Biochemist: The starting design is an antibody Fv against a Zymomonas antibiotic biosynthesis monooxygenase.

Target: MIYEFLQISIKEDTDSEFIAAVEKAKPLFLNSPGCEGLELTRSHEHKGRFCLIIRWASIEAHVEGFRKSDALPKWRALANQYFAEPPRGEHLIPVFEV

Starting design: VH: EVQLLESGGGLVQPGGSLRLSCAASGFTFDDYKMSWVRQAPGKGLEWVSSISKSGSKTYYADSVKGRFTISRDNSKNTLYLQMNSLRAEDTAVYYCARLKKIKNSPSYRMDVWGQGTTVTVSS VL: QAVLTQPASLSASPGASASLTCTLRSGFFDDYYHIYWYQQKPGSPPQYLLRYLDDSNKQQGSGVPSRFSGSKDASANAGILLISGLQSEDEADYYCMINDSKGTVFGGGTKLTVL

With each chain numbered sequentially, how does the antibody sit?

Structural biologist: Mostly on its light chain. In CDR-L1, F29 lies against the target's strands, Y32 nestles among largely hydrophobic side chains, and D30 and D31 form salt bridges with target R67. Light-chain D54 pairs with target R76, while heavy-chain P106 rests on target A84 and E85. These structures are modeled, and every verdict on binding is a prediction drawn from them, not a measurement.

Biochemist: Call the best design at any point the template. What happens with light-chain Y33->E and T104->V? Y33 rests on target P86, while T104 has no stable contact.

Structural biologist: A large predicted loss. No reliable pose emerges, so contacts cannot explain it, and this mutant alone cannot separate the substitutions.

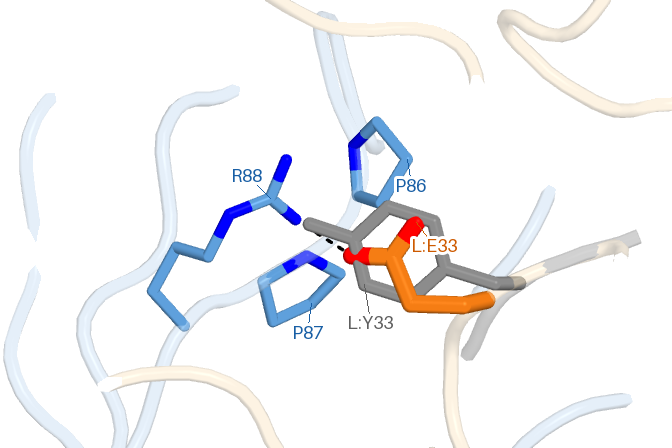
Light-chain Y33->E, with the old side chain gray, the new one orange, and target P86, P87 and R88 blue. These views use one predicted model apiece and draw its polar contacts as dashes; some don't hold up in repeat predictions, and the text doesn't count them.

Biochemist: And light-chain Y33->M alone, at that same contact with target P86?

Structural biologist: Predicted binding is greatly reduced, and the antibody's placement is again uncertain. Aromatic rings stack well against proline, and flexible methionine may be a poor substitute for that flat face.

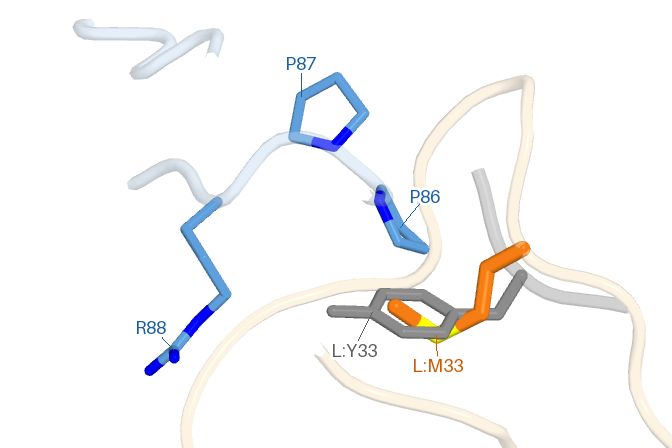
Light-chain Y33->M, laid onto the template's pose, with target P86, P87 and R88.

Biochemist: Light-chain D100, in CDR-L3, touches target P86 and sits near the like charge of E85. What does D100->L do?

Structural biologist: The predicted effect is negative. Leucine finds no lasting contact, heavy-chain P106 leaves target A84 and E85, and light-chain S75 loses its hydrogen bond to target K68. Those losses apparently outweigh any relief from repulsion.

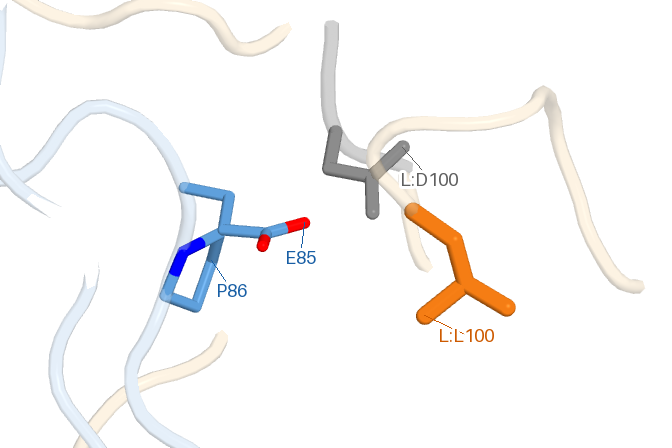
Light-chain D100->L beside target E85 and P86.

Biochemist: What about light-chain D31->Y with S101->V? Besides its salt bridge, D31 packs against target R67 and L72 and has a backbone hydrogen bond to R76. S101 has no regular partner.

Structural biologist: The pair is expected to reduce affinity sharply. Tyrosine adds hydrogen bonds to target E4 and H62 but forfeits the salt bridge, and light-chain Y32 comes off target R76. Valine only grazes target A84. The missing charge may matter, though either substitution could contribute.

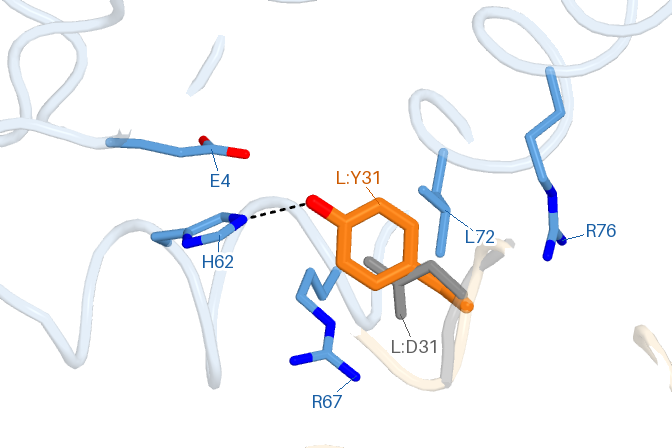
Light-chain D31->Y among target E4, H62, R67, L72 and R76.

Biochemist: Light-chain Y32 contacts target L6, W75, R76, F83 and P87, and hydrogen-bonds to W75. How does Y32->R fare?

Structural biologist: The predicted loss is large, with no dependable pose. Presumably a positive charge is unwelcome in this mostly nonpolar pocket bordered by target R76.

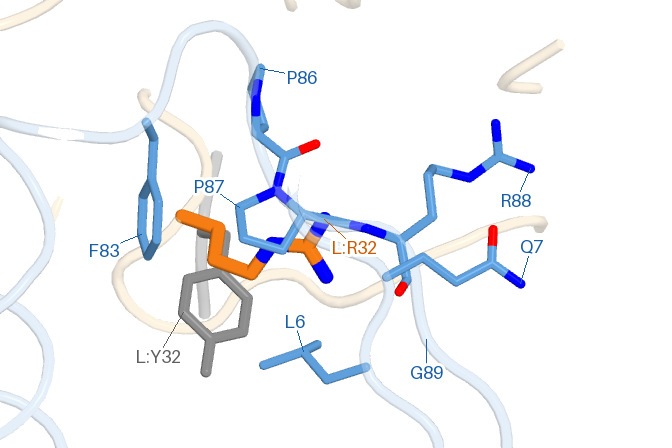
Light-chain Y32->R, laid onto the template's pose, near target L6, F83 and P87.

Biochemist: Suppose that pocket residue changes by light-chain Y32->L, together with D100->Y beside target E85 and P86?

Structural biologist: The predicted effect is strongly negative, and the complex cannot be placed with confidence. Leucine may lack the reach and hydrogen bonding the pocket needs, but the second substitution clouds that inference.

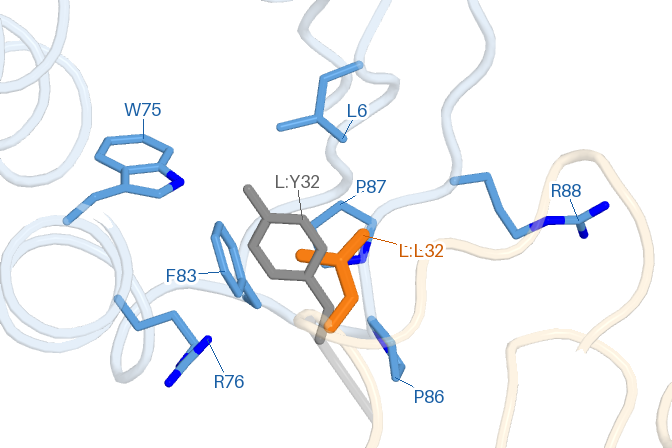
Light-chain Y32->L, laid onto the template's pose, with target L6, W75, R76 and F83.

Biochemist: And light-chain D31->P with Y32->N, changing both a partner of target R67 and the pocket residue?

Structural biologist: Predicted binding is much reduced. The antibody sits differently, and neither new residue holds a contact. Losing the salt bridge and the ring together probably unseats the loop, and proline may also distort it.

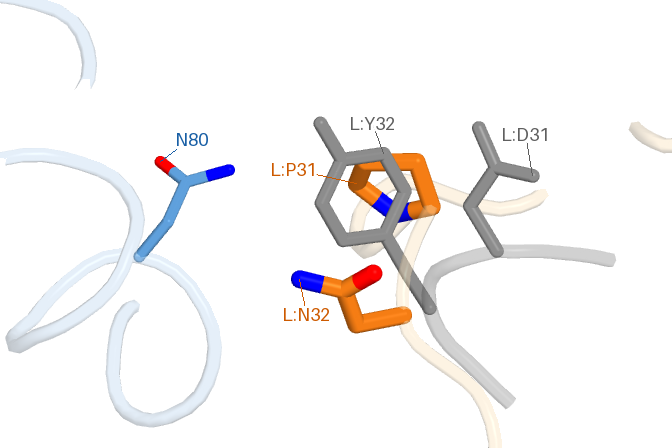
Light-chain D31->P and Y32->N, with the template laid onto the mutant's pose and target N80 drawn.

Biochemist: Back beside target E85 and P86, what does light-chain D100->N give?

Structural biologist: Predicted binding is essentially unchanged, so the starting design remains the template. Asparagine stays on target P86, which heavy-chain P106 now also reaches. Taken with leucine, this suggests that a small polar side chain matters more here than its charge.

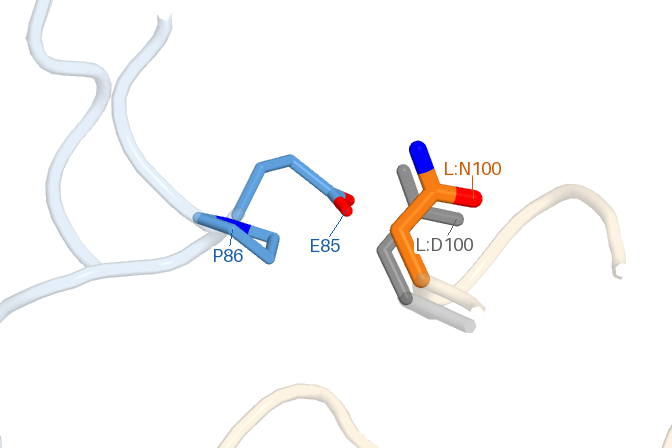
Light-chain D100->N with target E85 and P86.

Biochemist: What of heavy-chain R109->E in CDR-H3 with light-chain G103->S in CDR-L3? Neither original residue consistently touches the target.

Structural biologist: That is a predicted gain, and this mutant becomes the template. The new residues make no stable contacts either. Heavy-chain P106 picks up target P86, but it did so in the previous mutant without benefit, so contacts leave the gain unexplained.

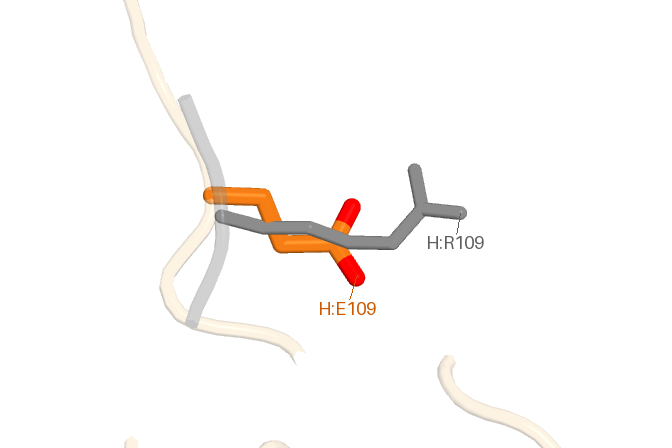
Heavy-chain R109->E, with no target residue near enough to draw.

Biochemist: On that template, what does light-chain D31->Q do where aspartate pairs with target R67?

Structural biologist: It is expected to reduce affinity. Glutamine hydrogen-bonds to target H62 and R67, but the salt bridge is gone. Light-chain Y32 loses packing against target W75 and R76, as does heavy-chain N104 against target Q81. Neutral hydrogen bonds seem not to replace the charge pair, which may also help seat the neighboring tyrosine.

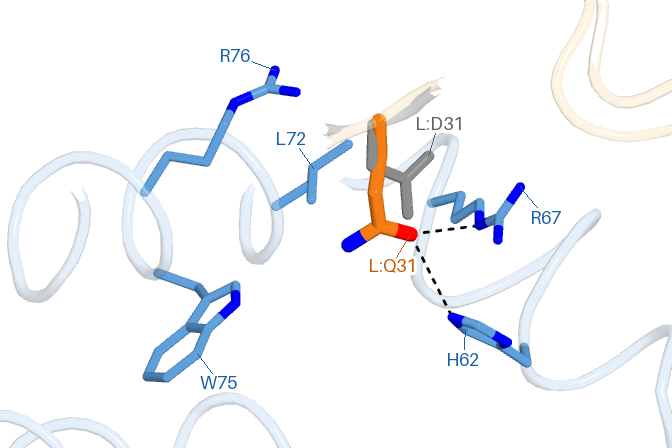
Light-chain D31->Q among target H62, R67, L72, W75 and R76.

Biochemist: How about light-chain Y33->Q, replacing the ring on target P86?

Structural biologist: Predicted binding is reduced. Glutamine merely brushes target P86 and P87, probably because its slender, polar side chain offers proline little surface.

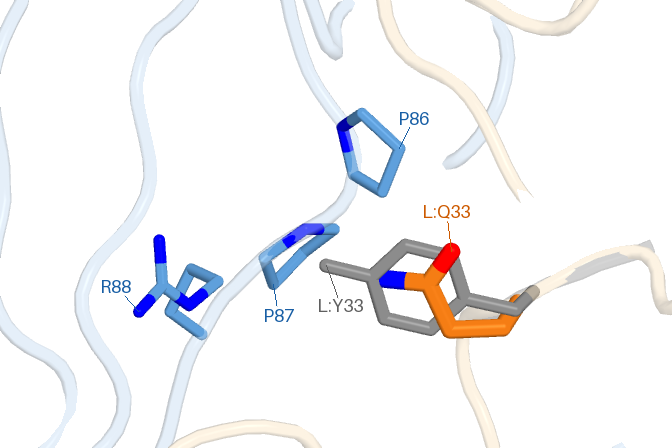
Light-chain Y33->Q beside target P86, P87 and R88.

Biochemist: And heavy-chain K101->E in CDR-H3 with light-chain T104->V in CDR-L3, both at positions without a persistent contact?

Structural biologist: The predicted effect is positive, and both enter the template. Neither engages the target, so the cause is unclear. Both gains so far turn a basic CDR-H3 residue acidic, hinting at longer-range electrostatics or loop shape, but neither isolates that change. The valine's presence here does suggest that light-chain Y33->E drove the first mutant's loss.

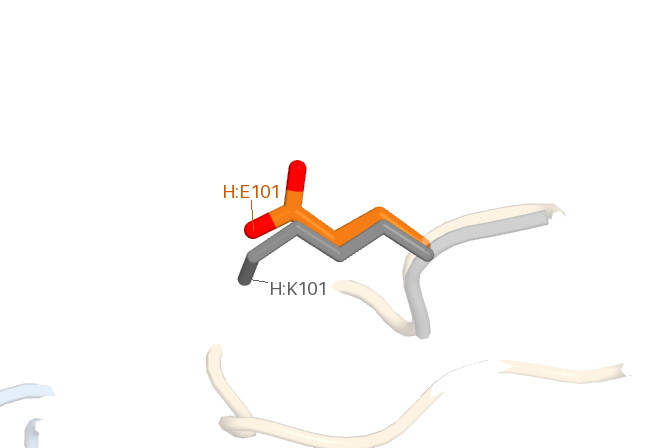
Heavy-chain K101->E, with no target residue within drawing range.

Biochemist: Light-chain G27 has backbone hydrogen bonds with target R88 and G89, and light-chain N99 skims target P86. What follows from G27->S with N99->M?

Structural biologist: No appreciable change is predicted, and the template stays. Serine keeps the backbone bond to target R88 and adds a hydrogen bond there, but loses G89. Methionine still only skims P86. The exchanged bonds may roughly cancel.

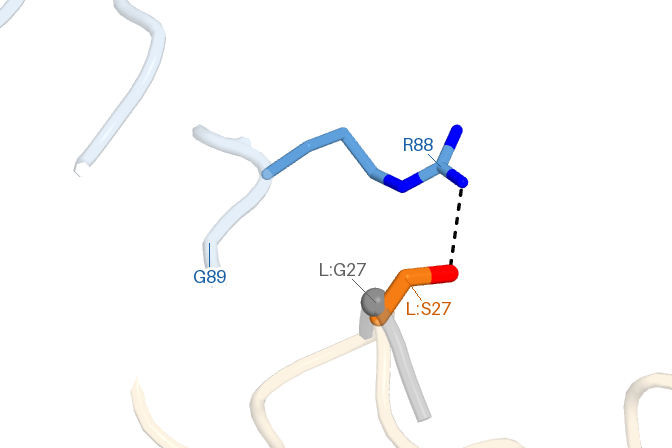
Light-chain G27->S with target R88 and G89.

Biochemist: Light-chain F28 lies against target R88. What does F28->I do?

Structural biologist: It brings a predicted loss. Isoleucine holds no contact, light-chain G27 loses its backbone bonds to target R88 and G89, and light-chain F29 leaves target L6. A flat ring against arginine seems to brace this stretch of the loop.

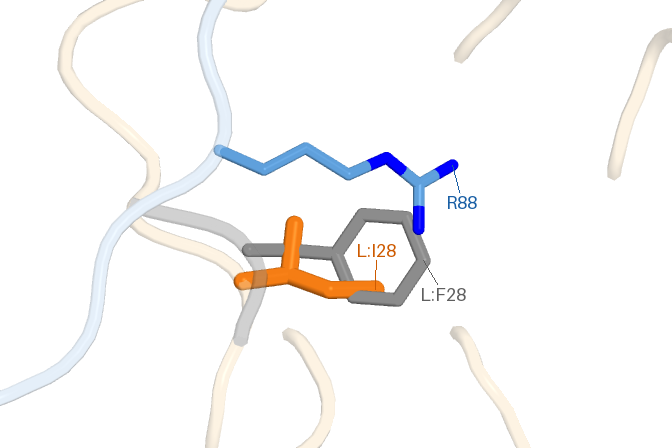
Light-chain F28->I next to target R88.

Biochemist: What if the tyrosine on target P86 becomes phenylalanine, light-chain Y33->F?

Structural biologist: Predicted binding is about the same, and the template keeps tyrosine. Phenylalanine covers target P86 too, suggesting that the ring does the work and the hydroxyl is dispensable.

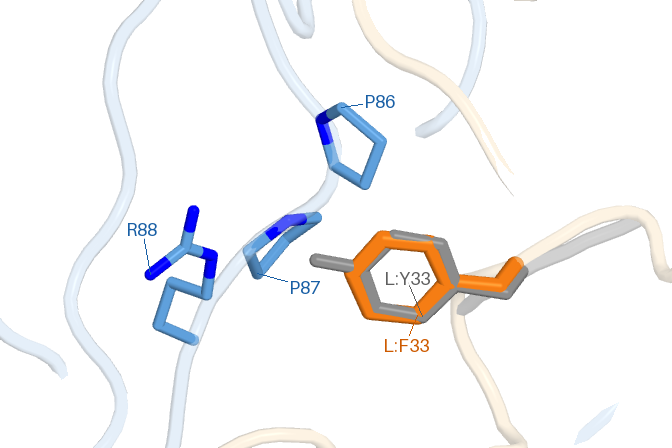
Light-chain Y33->F with target P86, P87 and R88.

Biochemist: And light-chain Y33->I at that same proline contact?

Structural biologist: That is expected to reduce affinity greatly. Isoleucine still touches target P86, while light-chain A74 loses contact with target K68, which hardly explains so large a drop. Together with methionine, it implies that hydrophobicity cannot stand in for aromatic shape.

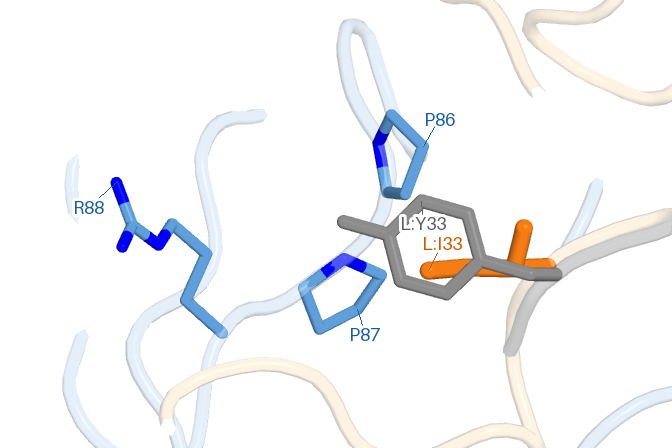
Light-chain Y33->I near target P86, P87 and R88.

Biochemist: Light-chain F29 sits against target E4, L6, H62, G89, E90 and H91. How does F29->W fare?

Structural biologist: It is expected to enhance affinity, and it joins the template. Tryptophan touches the same residues, although light-chain G27 loses its backbone bond with target G89. The broader ring probably fills this site more completely.

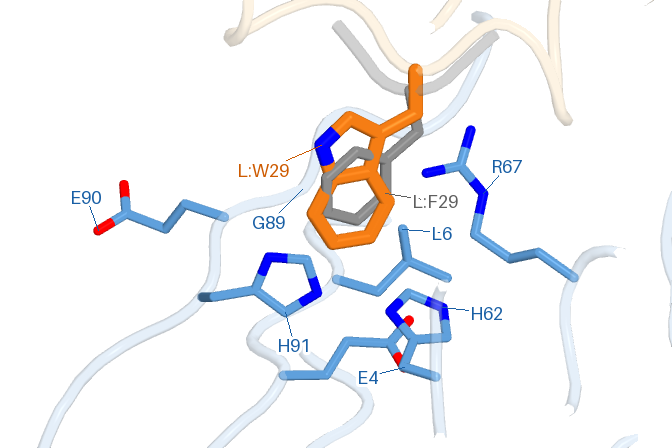
Light-chain F29->W among target E4, L6, H62, G89, E90 and H91.

Biochemist: What about light-chain D31->Y with S101->N? D31 still pairs with target R67, and in this template S101 hydrogen-bonds to target E85.

Structural biologist: A large predicted loss, so neither is kept. Tyrosine hydrogen-bonds to target H62 but gives up the salt bridge, and light-chain Y32 again slips off target R76. Asparagine only grazes target A84 and E85, without serine's hydrogen bonds. Either substitution could be responsible, though the result fits the other aspartate replacements here.

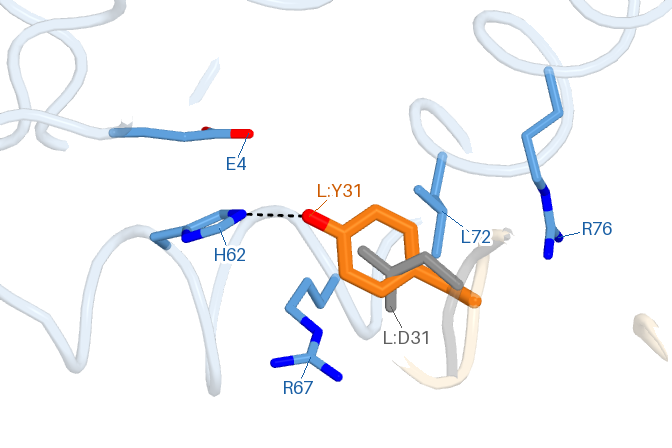
Light-chain D31->Y with target E4, H62, R67, L72 and R76.

Biochemist: Which design comes out best overall?

Structural biologist: The one carrying heavy-chain K101->E and R109->E with light-chain F29->W, G103->S and T104->V. Its predicted binding is greatly improved over the start, and its interface is modeled with confidence.

Final design: VH: EVQLLESGGGLVQPGGSLRLSCAASGFTFDDYKMSWVRQAPGKGLEWVSSISKSGSKTYYADSVKGRFTISRDNSKNTLYLQMNSLRAEDTAVYYCARLKEIKNSPSYEMDVWGQGTTVTVSS VL: QAVLTQPASLSASPGASASLTCTLRSGFWDDYYHIYWYQQKPGSPPQYLLRYLDDSNKQQGSGVPSRFSGSKDASANAGILLISGLQSEDEADYYCMINDSKSVVFGGGTKLTVL

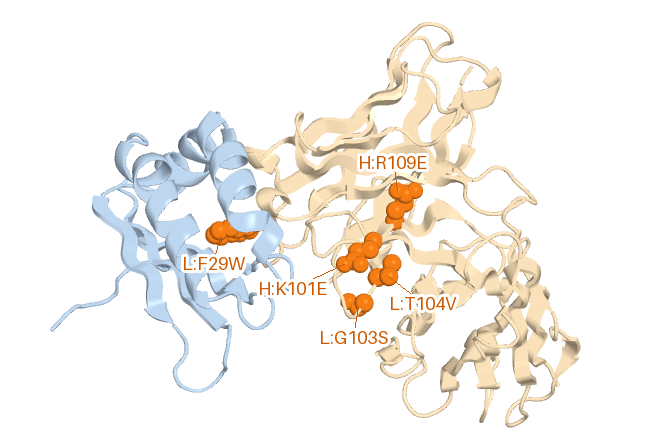
The whole final complex, with the target pale blue, the binder pale orange, and side chains that differ from the start as orange spheres.

Biochemist: So what does this target want from a binder?

Structural biologist: The predictions favor a CDR-L1 that combines aromatic rings with acidic side chains. On the light chain, that means F28 against target R88, tryptophan at 29 across the strands and target H62, tyrosine at 32 in the pocket around target L6, W75 and F83, and tyrosine or phenylalanine at 33 on target P86. Aspartate is preferred at light-chain 31 for its salt bridge to target R67. Light-chain D30 and D54 also pair with target arginines, though no mutant probes them.

Around that core, light-chain 100 accepts aspartate or asparagine, light-chain S101 hydrogen-bonds to target E85, and heavy-chain N104, S105 and P106 meet target N80, Q81 and the loop from F83 to P86. Glutamates at heavy-chain 101 and 109 accompany predicted gains, but share the credit with their light-chain partner substitutions.

The predictions argue against swapping the CDR-L1 rings for aliphatic, polar or charged side chains, putting leucine at light-chain 100, or trading the light-chain D31 salt bridge for neutral hydrogen bonds.